Mutating a minibinder against a RepL domain protein

The target is a bacterial plasmid replication protein RepL domain-containing protein.

Target sequence: MKRLTKTAVSDKIEANKDKIYRISDPIQLAEIFFPAKNAHQKRAAFLAILFEIKNAKDQKLDTTDHISKEYVLGQSSVTKARIKMSRIGLIRKRNGYWIFSSVFGKTLKNLITKIDAYQMPAQTDQEKKRERFYIEMAKNMN

Starting binder, a 74-residue minibinder: SLTERERIEVVEAGGRGNPEMERILDEVHAERGDDEAALERAFRRVRPEASDARFQVFLAMYRSVVADVLARNA

A model of the two together, with the target as the first chain:
């Protein structure tokens, strides 16, 4: 099972920071994974692969070999996009078919949980005491 | 709208020596508008039987290339 790398998570967050914030369409998702300014065909190949799997019978795509010709994309870009999508856990090959994989979503959900836990309000006695101190300071400043 | 220099840069970056893509981009630049309908008319002059998904993938690539070219020349 491939793990989401720190680099991939960092690129995803950086690519979206000015948009406040959410992946509202597949183009923004492609920009997260292929952030280089000149990666135009890889981002397009990413979209094409997603559409092909989504619309395949039972969401099982038997080949990606037609995508370069049908979408007028370089074969290198299609191959590199497919490899990266598989490596990060968005897709995988199973029983001869390309299918969606839940590995990326599960890994990202786990990361969000860890970030939320780190940002939780103070829970130890010392943390609670420090928090109460700052609240009292704010009251006395008025 | 794109200058002639910017159009050349778009064909270079988006076409990457692919004759069919370069034909599509030439048709796009021959259109009088750059709205989605005009881009679709141009695309379908080269690929009349392409699915909507194939056009949408082209459109995403084209707008990405144009944005990059405009940013470089700003």
């Amino acid at each position: 099972m491939k793990r989401l790398t720190k680099t991939a998570v960092s690129d995803k967050i950086e690519a979206n920071k000015d948009k406040i914030y959410r992946i509202s369409d597949p183009i923004q998702l492609a920009e997260i994974f292929f952030p280089a300014k000149n990666a135009h065909q890889k981002r397009a190949a990413f979209l094409a692969i997603l559409f092909e799997i989504k619309n395949a019978k039972d969401q099982k795509l038997d080949t990606t070999d037609h995508i370069s010709k049908e979408y007028v994309l370089g074969q290198s870009s299609v191959t590199k996009a497919r490899i990266k999508m598989s490596r990060i856990g968005l897709i995988r090959k199973r029983n001869g078919y390309w299918i969606f994989s839940s590995v990326f979503g599960k890994t990202l959900k786990n990361l969000i949980t860890k970030i939320d836990a780190y940002q939780m309000p103070a829970q130890t006695d010392q943390e609670k005491k420090r928090e109460r101190f700052y609240i009292e300071m704010a009251k006395n400043m008025n | 709208s794109l200058t002639e220099r910017e159009r050349i840069e778009v064909v270079e970056a988006g076409g990457r020596g692919n004759p069919e893509m370069e034909r599509i981009l030439d048709e796009v630049h021959a259109e009088r508008g750059d709205d989605e309908a005009a881009l679709e008319r141009a695309f379908r002059r080269v690929r009349p039987e392409a699915s909507d998904a194939r056009f949408q993938v082209f459109l995403a690539m084209y707008r990405s290339v144009v944005a990059d070219v405009l940013a470089r020349n700003a």

All structures and binding changes here are computational predictions, and none has been checked by experiment.

1. With E20M/D68K, predicted binding drops sharply. In the starting design, the current lead, E20 rests against target V72, while D68 in helix 4 packs against target K37 and H40 and hydrogen bonds to the histidine. The variant cannot be placed reliably. A lysine beside target K37 may be repelled, though either mutation could be responsible.

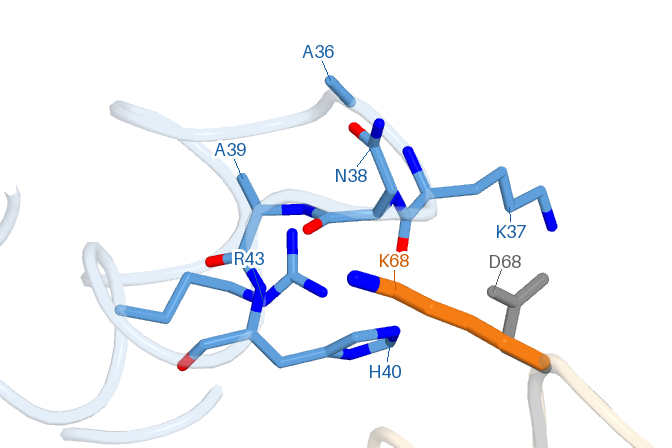
D68K, overlaid on the earlier pose near target K37 and H40, with the old side chain gray, the new one orange and target residues blue. These views use one predicted model apiece and draw its polar contacts as dashes; the text counts only contacts that most of the models share.

2. Given A60R/V65Q, the variant is expected to fall far short of the current lead. Both original side chains are compact and nonpolar, with A60 against target I27 and V65 against target H40. Long polar replacements may not fit these spots, but no dependable pose emerges to show it.

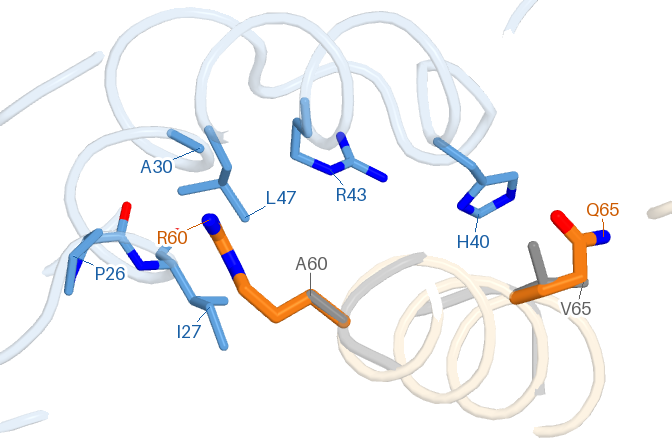
A60R/V65Q, overlaid on the earlier pose near target I27 and H40.

3. Against the target, V65P/D68Q is predicted to perform much worse than the current lead, and its position is uncertain. Both residues originally contact target H40. Proline probably disrupts helix 4, and glutamine removes a negative charge beside target K37.

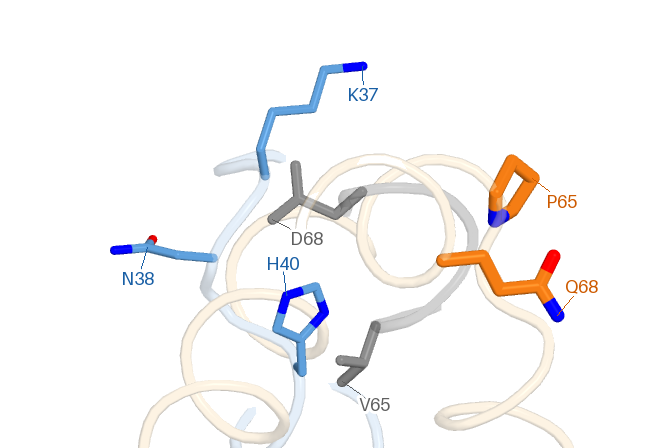
V65P/D68Q, overlaid on the earlier pose near target K37, N38 and H40.

4. Following G15K/E20R, the binder is modelled as binding far more weakly, with no clear docking position. G15, in helix 1, only grazes target Q41, and E20, in helix 2, lies on target V72. Both mutations add positive charge, which may be unwelcome on a target rich in lysine and arginine.

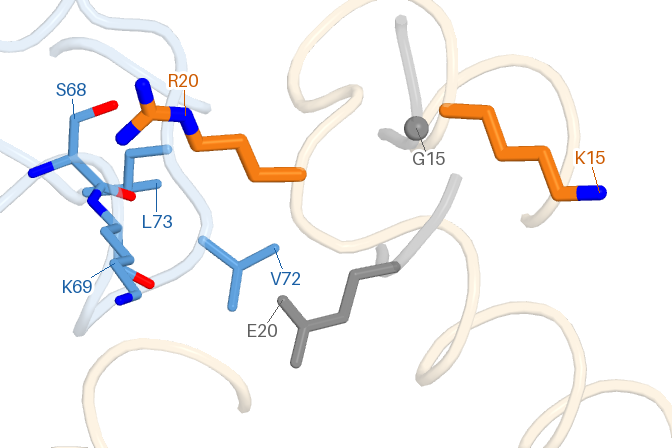
G15K/E20R, overlaid on the earlier pose near target K69, V72 and L73.

5. Predicted binding falls steeply with V65A alone. Alanine suits helices, but it lacks the branched side chain that valine sets against target H40. The variant has no trustworthy pose, which suggests that this small patch of packing matters a great deal.

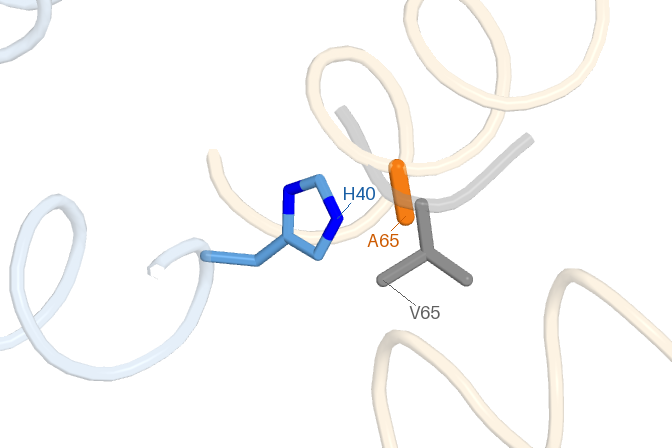
V65A beside target H40.

6. R16G/V57I is expected to fall short of the current lead. Glycine gives up the loop arginine's hydrogen bond to target S77 and most of its contact with target Q41. I57 keeps valine's packing on target A44, L47, A48 and Y71 but loses F51, which binder A53 picks up. The salt bridge from binder R47 to target E70 also disappears. The cost cannot be divided between the mutations.

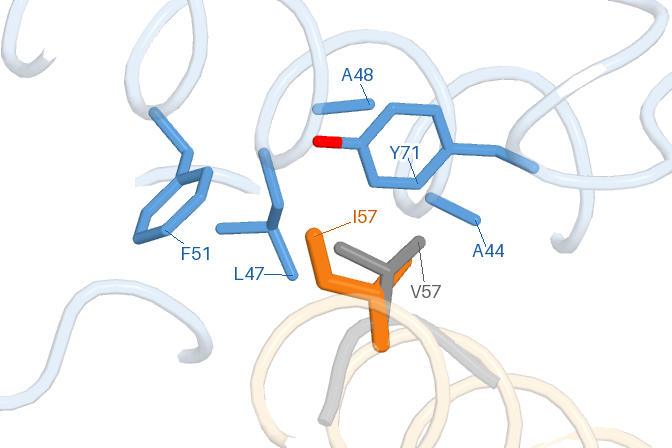
V57I among target A44, L47, A48, F51 and Y71.

7. R54N/D68P performs far worse than the current lead in the prediction. R54 normally packs against target E70 and Y71 and forms a salt bridge with the glutamate. Asparagine may be too short to reach, while proline removes the carboxylate facing target H40 and likely strains helix 4. The modelled complex is too uncertain to say more.

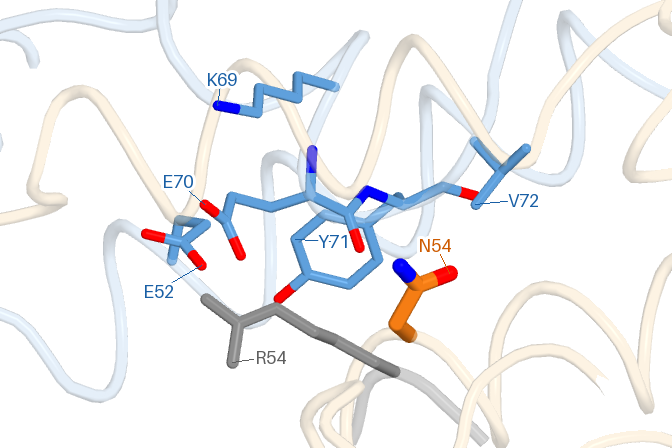
R54N, overlaid on the earlier pose near target E70 and Y71.

8. Following M21F, the binder is predicted to bind more weakly. Methionine packs on target V72, whereas phenylalanine finds no lasting contact. Binder E20 loses V72 too, and the hydrogen bonds from binder G14 to target Q41 and binder R47 to the target E70 backbone vanish. Binder A53 and Q56 gain packing on target F51, but the rigid ring seems to fit poorly where a flexible chain sat.

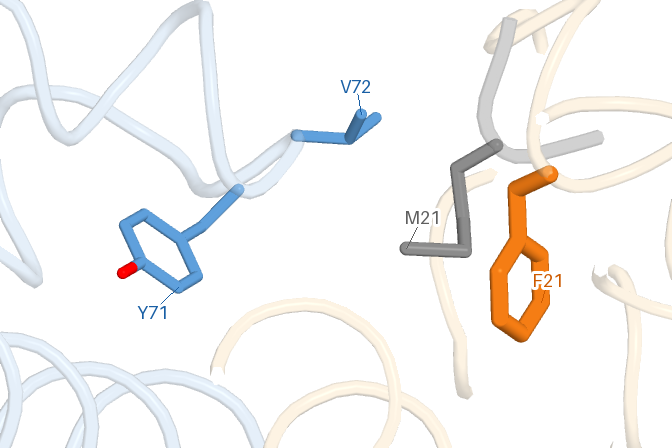
M21F near target Y71 and V72.

9. With N18Q, computed binding stays about the same. The loop asparagine only brushes target V72, while the longer glutamine hydrogen bonds to that residue's backbone and to target Q41. The new bonds may merely replace bonds to water, and the mutation is not kept.

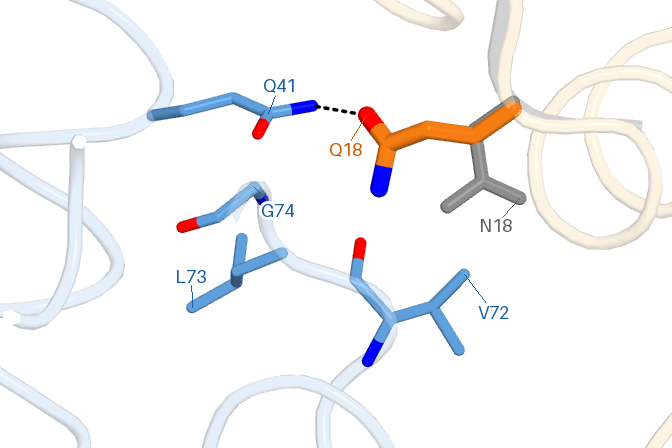
N18Q near target Q41 and V72.

10. Given I24S/R54K, the variant is expected to trail the current lead badly, and it settles into no convincing pose. Lysine keeps the charge of R54 but may not reproduce its fit against target E70 and Y71. I24 has little contact with target V72, so serine could instead be weakening the binder's own packing.

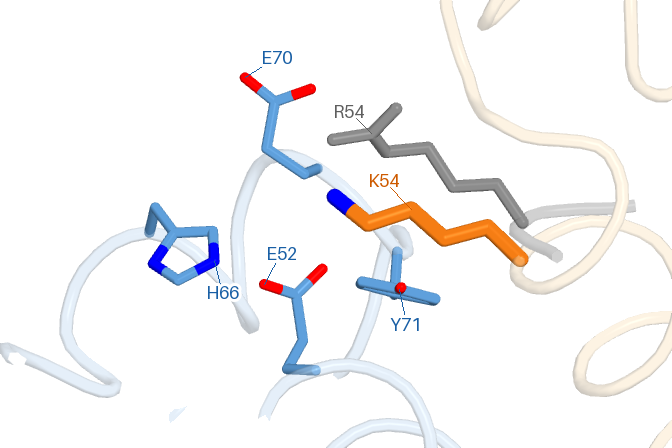
R54K, overlaid on the earlier pose near target E70 and Y71.

11. V65T is predicted to perform far worse than the current lead. Threonine has nearly valine's shape, but puts a hydroxyl in place of a methyl beside target H40. No reliable pose results, hinting that nonpolar character matters here as well as size.

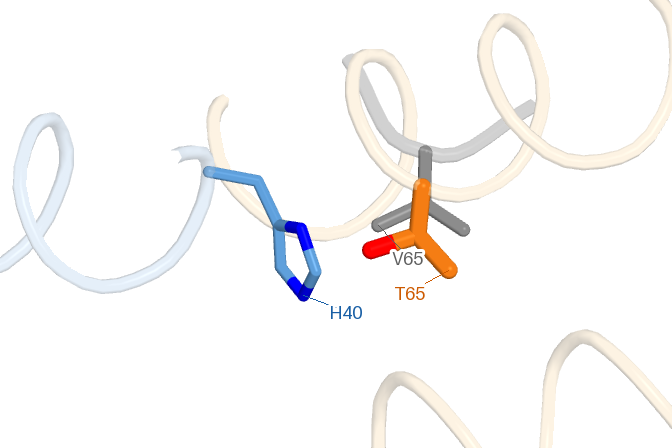
V65T beside target H40.

12. Following R54F/V65T, modelled binding is weaker than the current lead's. The binder shifts, and T65 now hydrogen bonds to target H40. F54 packs on target Y71 and V72 but leaves E70, as does binder R47, and binder A53 replaces V57 against target F51. The loss is smaller than with V65T alone, perhaps because the shifted pose accommodates the hydroxyl.

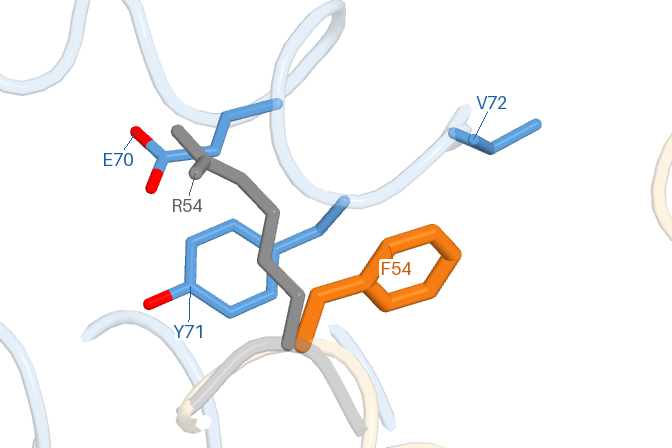
R54F near target E70, Y71 and V72, with the old binder overlaid on the new pose.

13. With A53Q/Q56L, predicted binding goes up. A53 scarcely reaches target F51 and Y71, but glutamine packs on F51 and hydrogen bonds to target E52, N55 and Y71. Q56 has no steady partner, while leucine meets the nonpolar target I23. Together these additions to helix 4 apparently outweigh the lost salt bridge between binder R47 and target E70. This variant becomes the current lead.

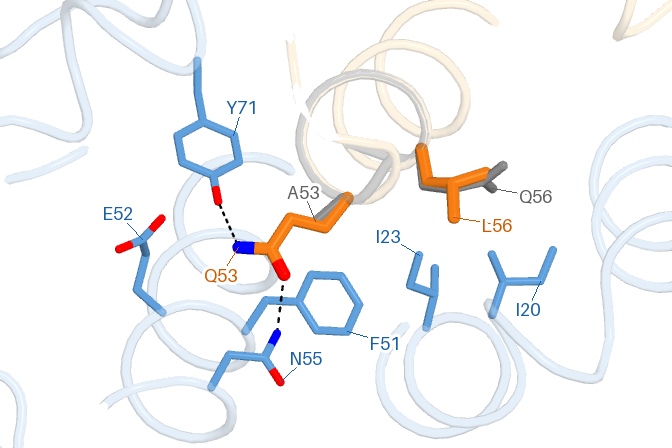
A53Q/Q56L near target I23, F51, E52, N55 and Y71, with the old binder overlaid on the new pose.

14. Given R63G, the variant is expected to bind less well than the current lead. Neither residue holds a steady contact with the target, so the contacts offer no explanation. Glycine's flexibility may destabilize helix 4, which carries much of the interface.

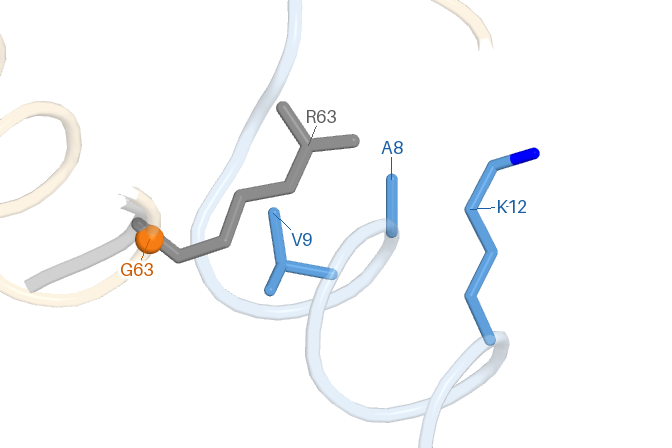
R63G with target A8, V9 and K12.

15. Against the target, R54Y is predicted to do much worse than the current lead. Tyrosine still packs on target Y71 but loses both the packing and the salt bridge with target E70. Binder R47 also loses its hydrogen bond to the E70 backbone. As with phenylalanine earlier, a bulky ring appears to disturb the binder's hold on this glutamate.

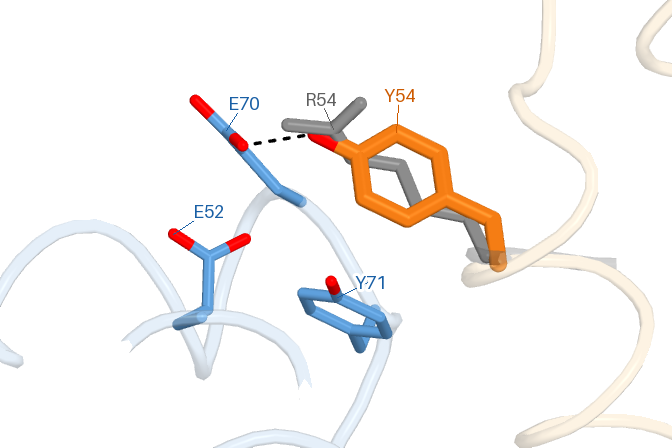
R54Y near target E70 and Y71.

16. Following R54Q, the binder is predicted to bind more strongly. Glutamine gives up the salt bridge yet keeps the packing on target E70 and Y71, and binder R47 gains packing on target V72. Fit therefore seems to count for more than positive charge at this position. R54Q joins A53Q/Q56L in the current lead.

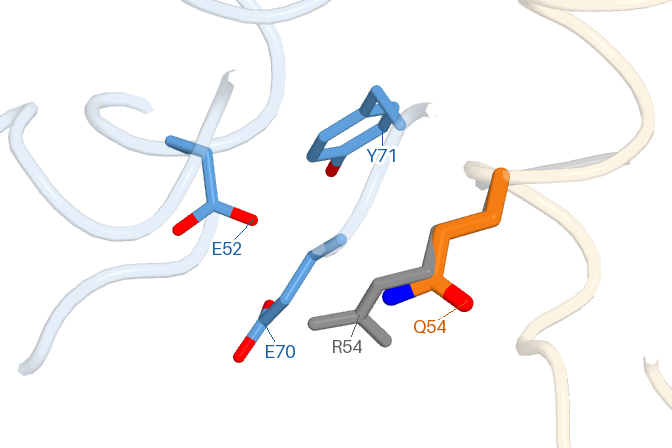
R54Q near target E70 and Y71.

17. With R16H/Q53K, predicted binding goes down. Histidine stays against target Q41 but loses arginine's hydrogen bond to target S77. Lysine keeps the packing on target F51 but only leans on target N55, where glutamine forms a hydrogen bond. Either loss could account for the decline, and neither mutation is kept.

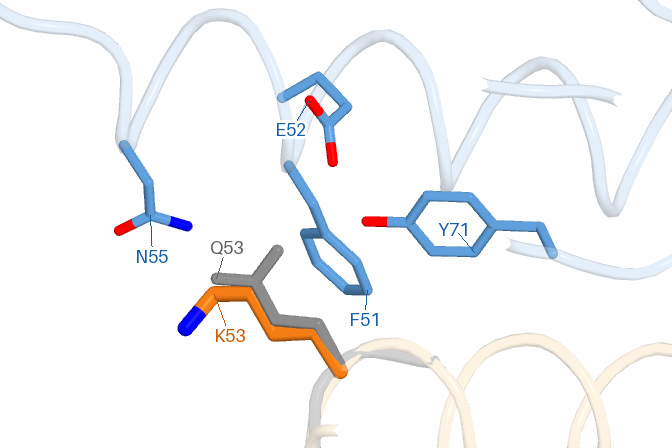
Q53K near target F51 and N55.

The best design overall carries A53Q/R54Q/Q56L. It has a confidently modelled interface and is predicted to bind far better than the starting binder.

Final sequence: SLTERERIEVVEAGGRGNPEMERILDEVHAERGDDEAALERAFRRVRPEASDQQFLVFLAMYRSVVADVLARNA

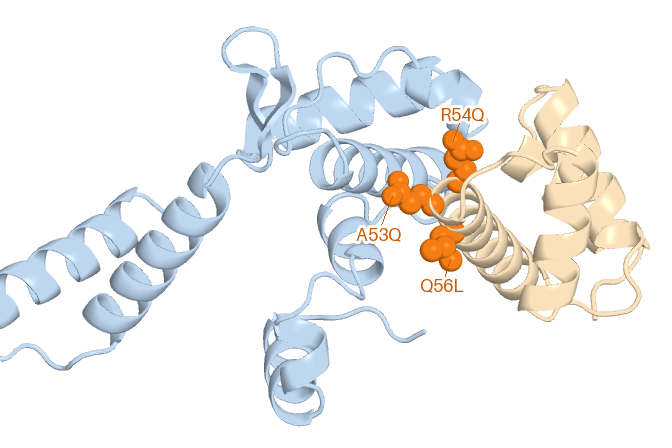
The final complex, with the target pale blue, the binder pale orange and the side chains of A53Q/R54Q/Q56L as orange spheres.

For this target, the predictions favor an intact helix 4 with compact nonpolar side chains along its binding face. Binder V57 sits among target A44, L47, A48, F51 and Y71, and binder A60 meets target I27. Target H40 is surrounded by binder M61 and V65, which pack on it, and S64 and D68, which hydrogen bond to it. Valine is preferred at 65 over every replacement tried.

Near the start of that helix, the predictions favor neutral glutamines, with binder Q53 against target F51 and N55 and binder Q54 against target E70 and Y71. L56 arrives together with Q53, but its contact with target I23 is not evident in the final model, so its own contribution is uncertain. Outside helix 4, the favored design keeps binder R16 bonded to target S77, binder G14 to target Q41 and binder R47 to the target E70 backbone, with flexible binder E20 and M21 over target V72.

The predictions argue against aromatic rings at binder positions 21 and 54, a smaller or polar residue at 65, and glycine or proline within helix 4. Added lysines and arginines also fare poorly, though they appear only in paired mutations.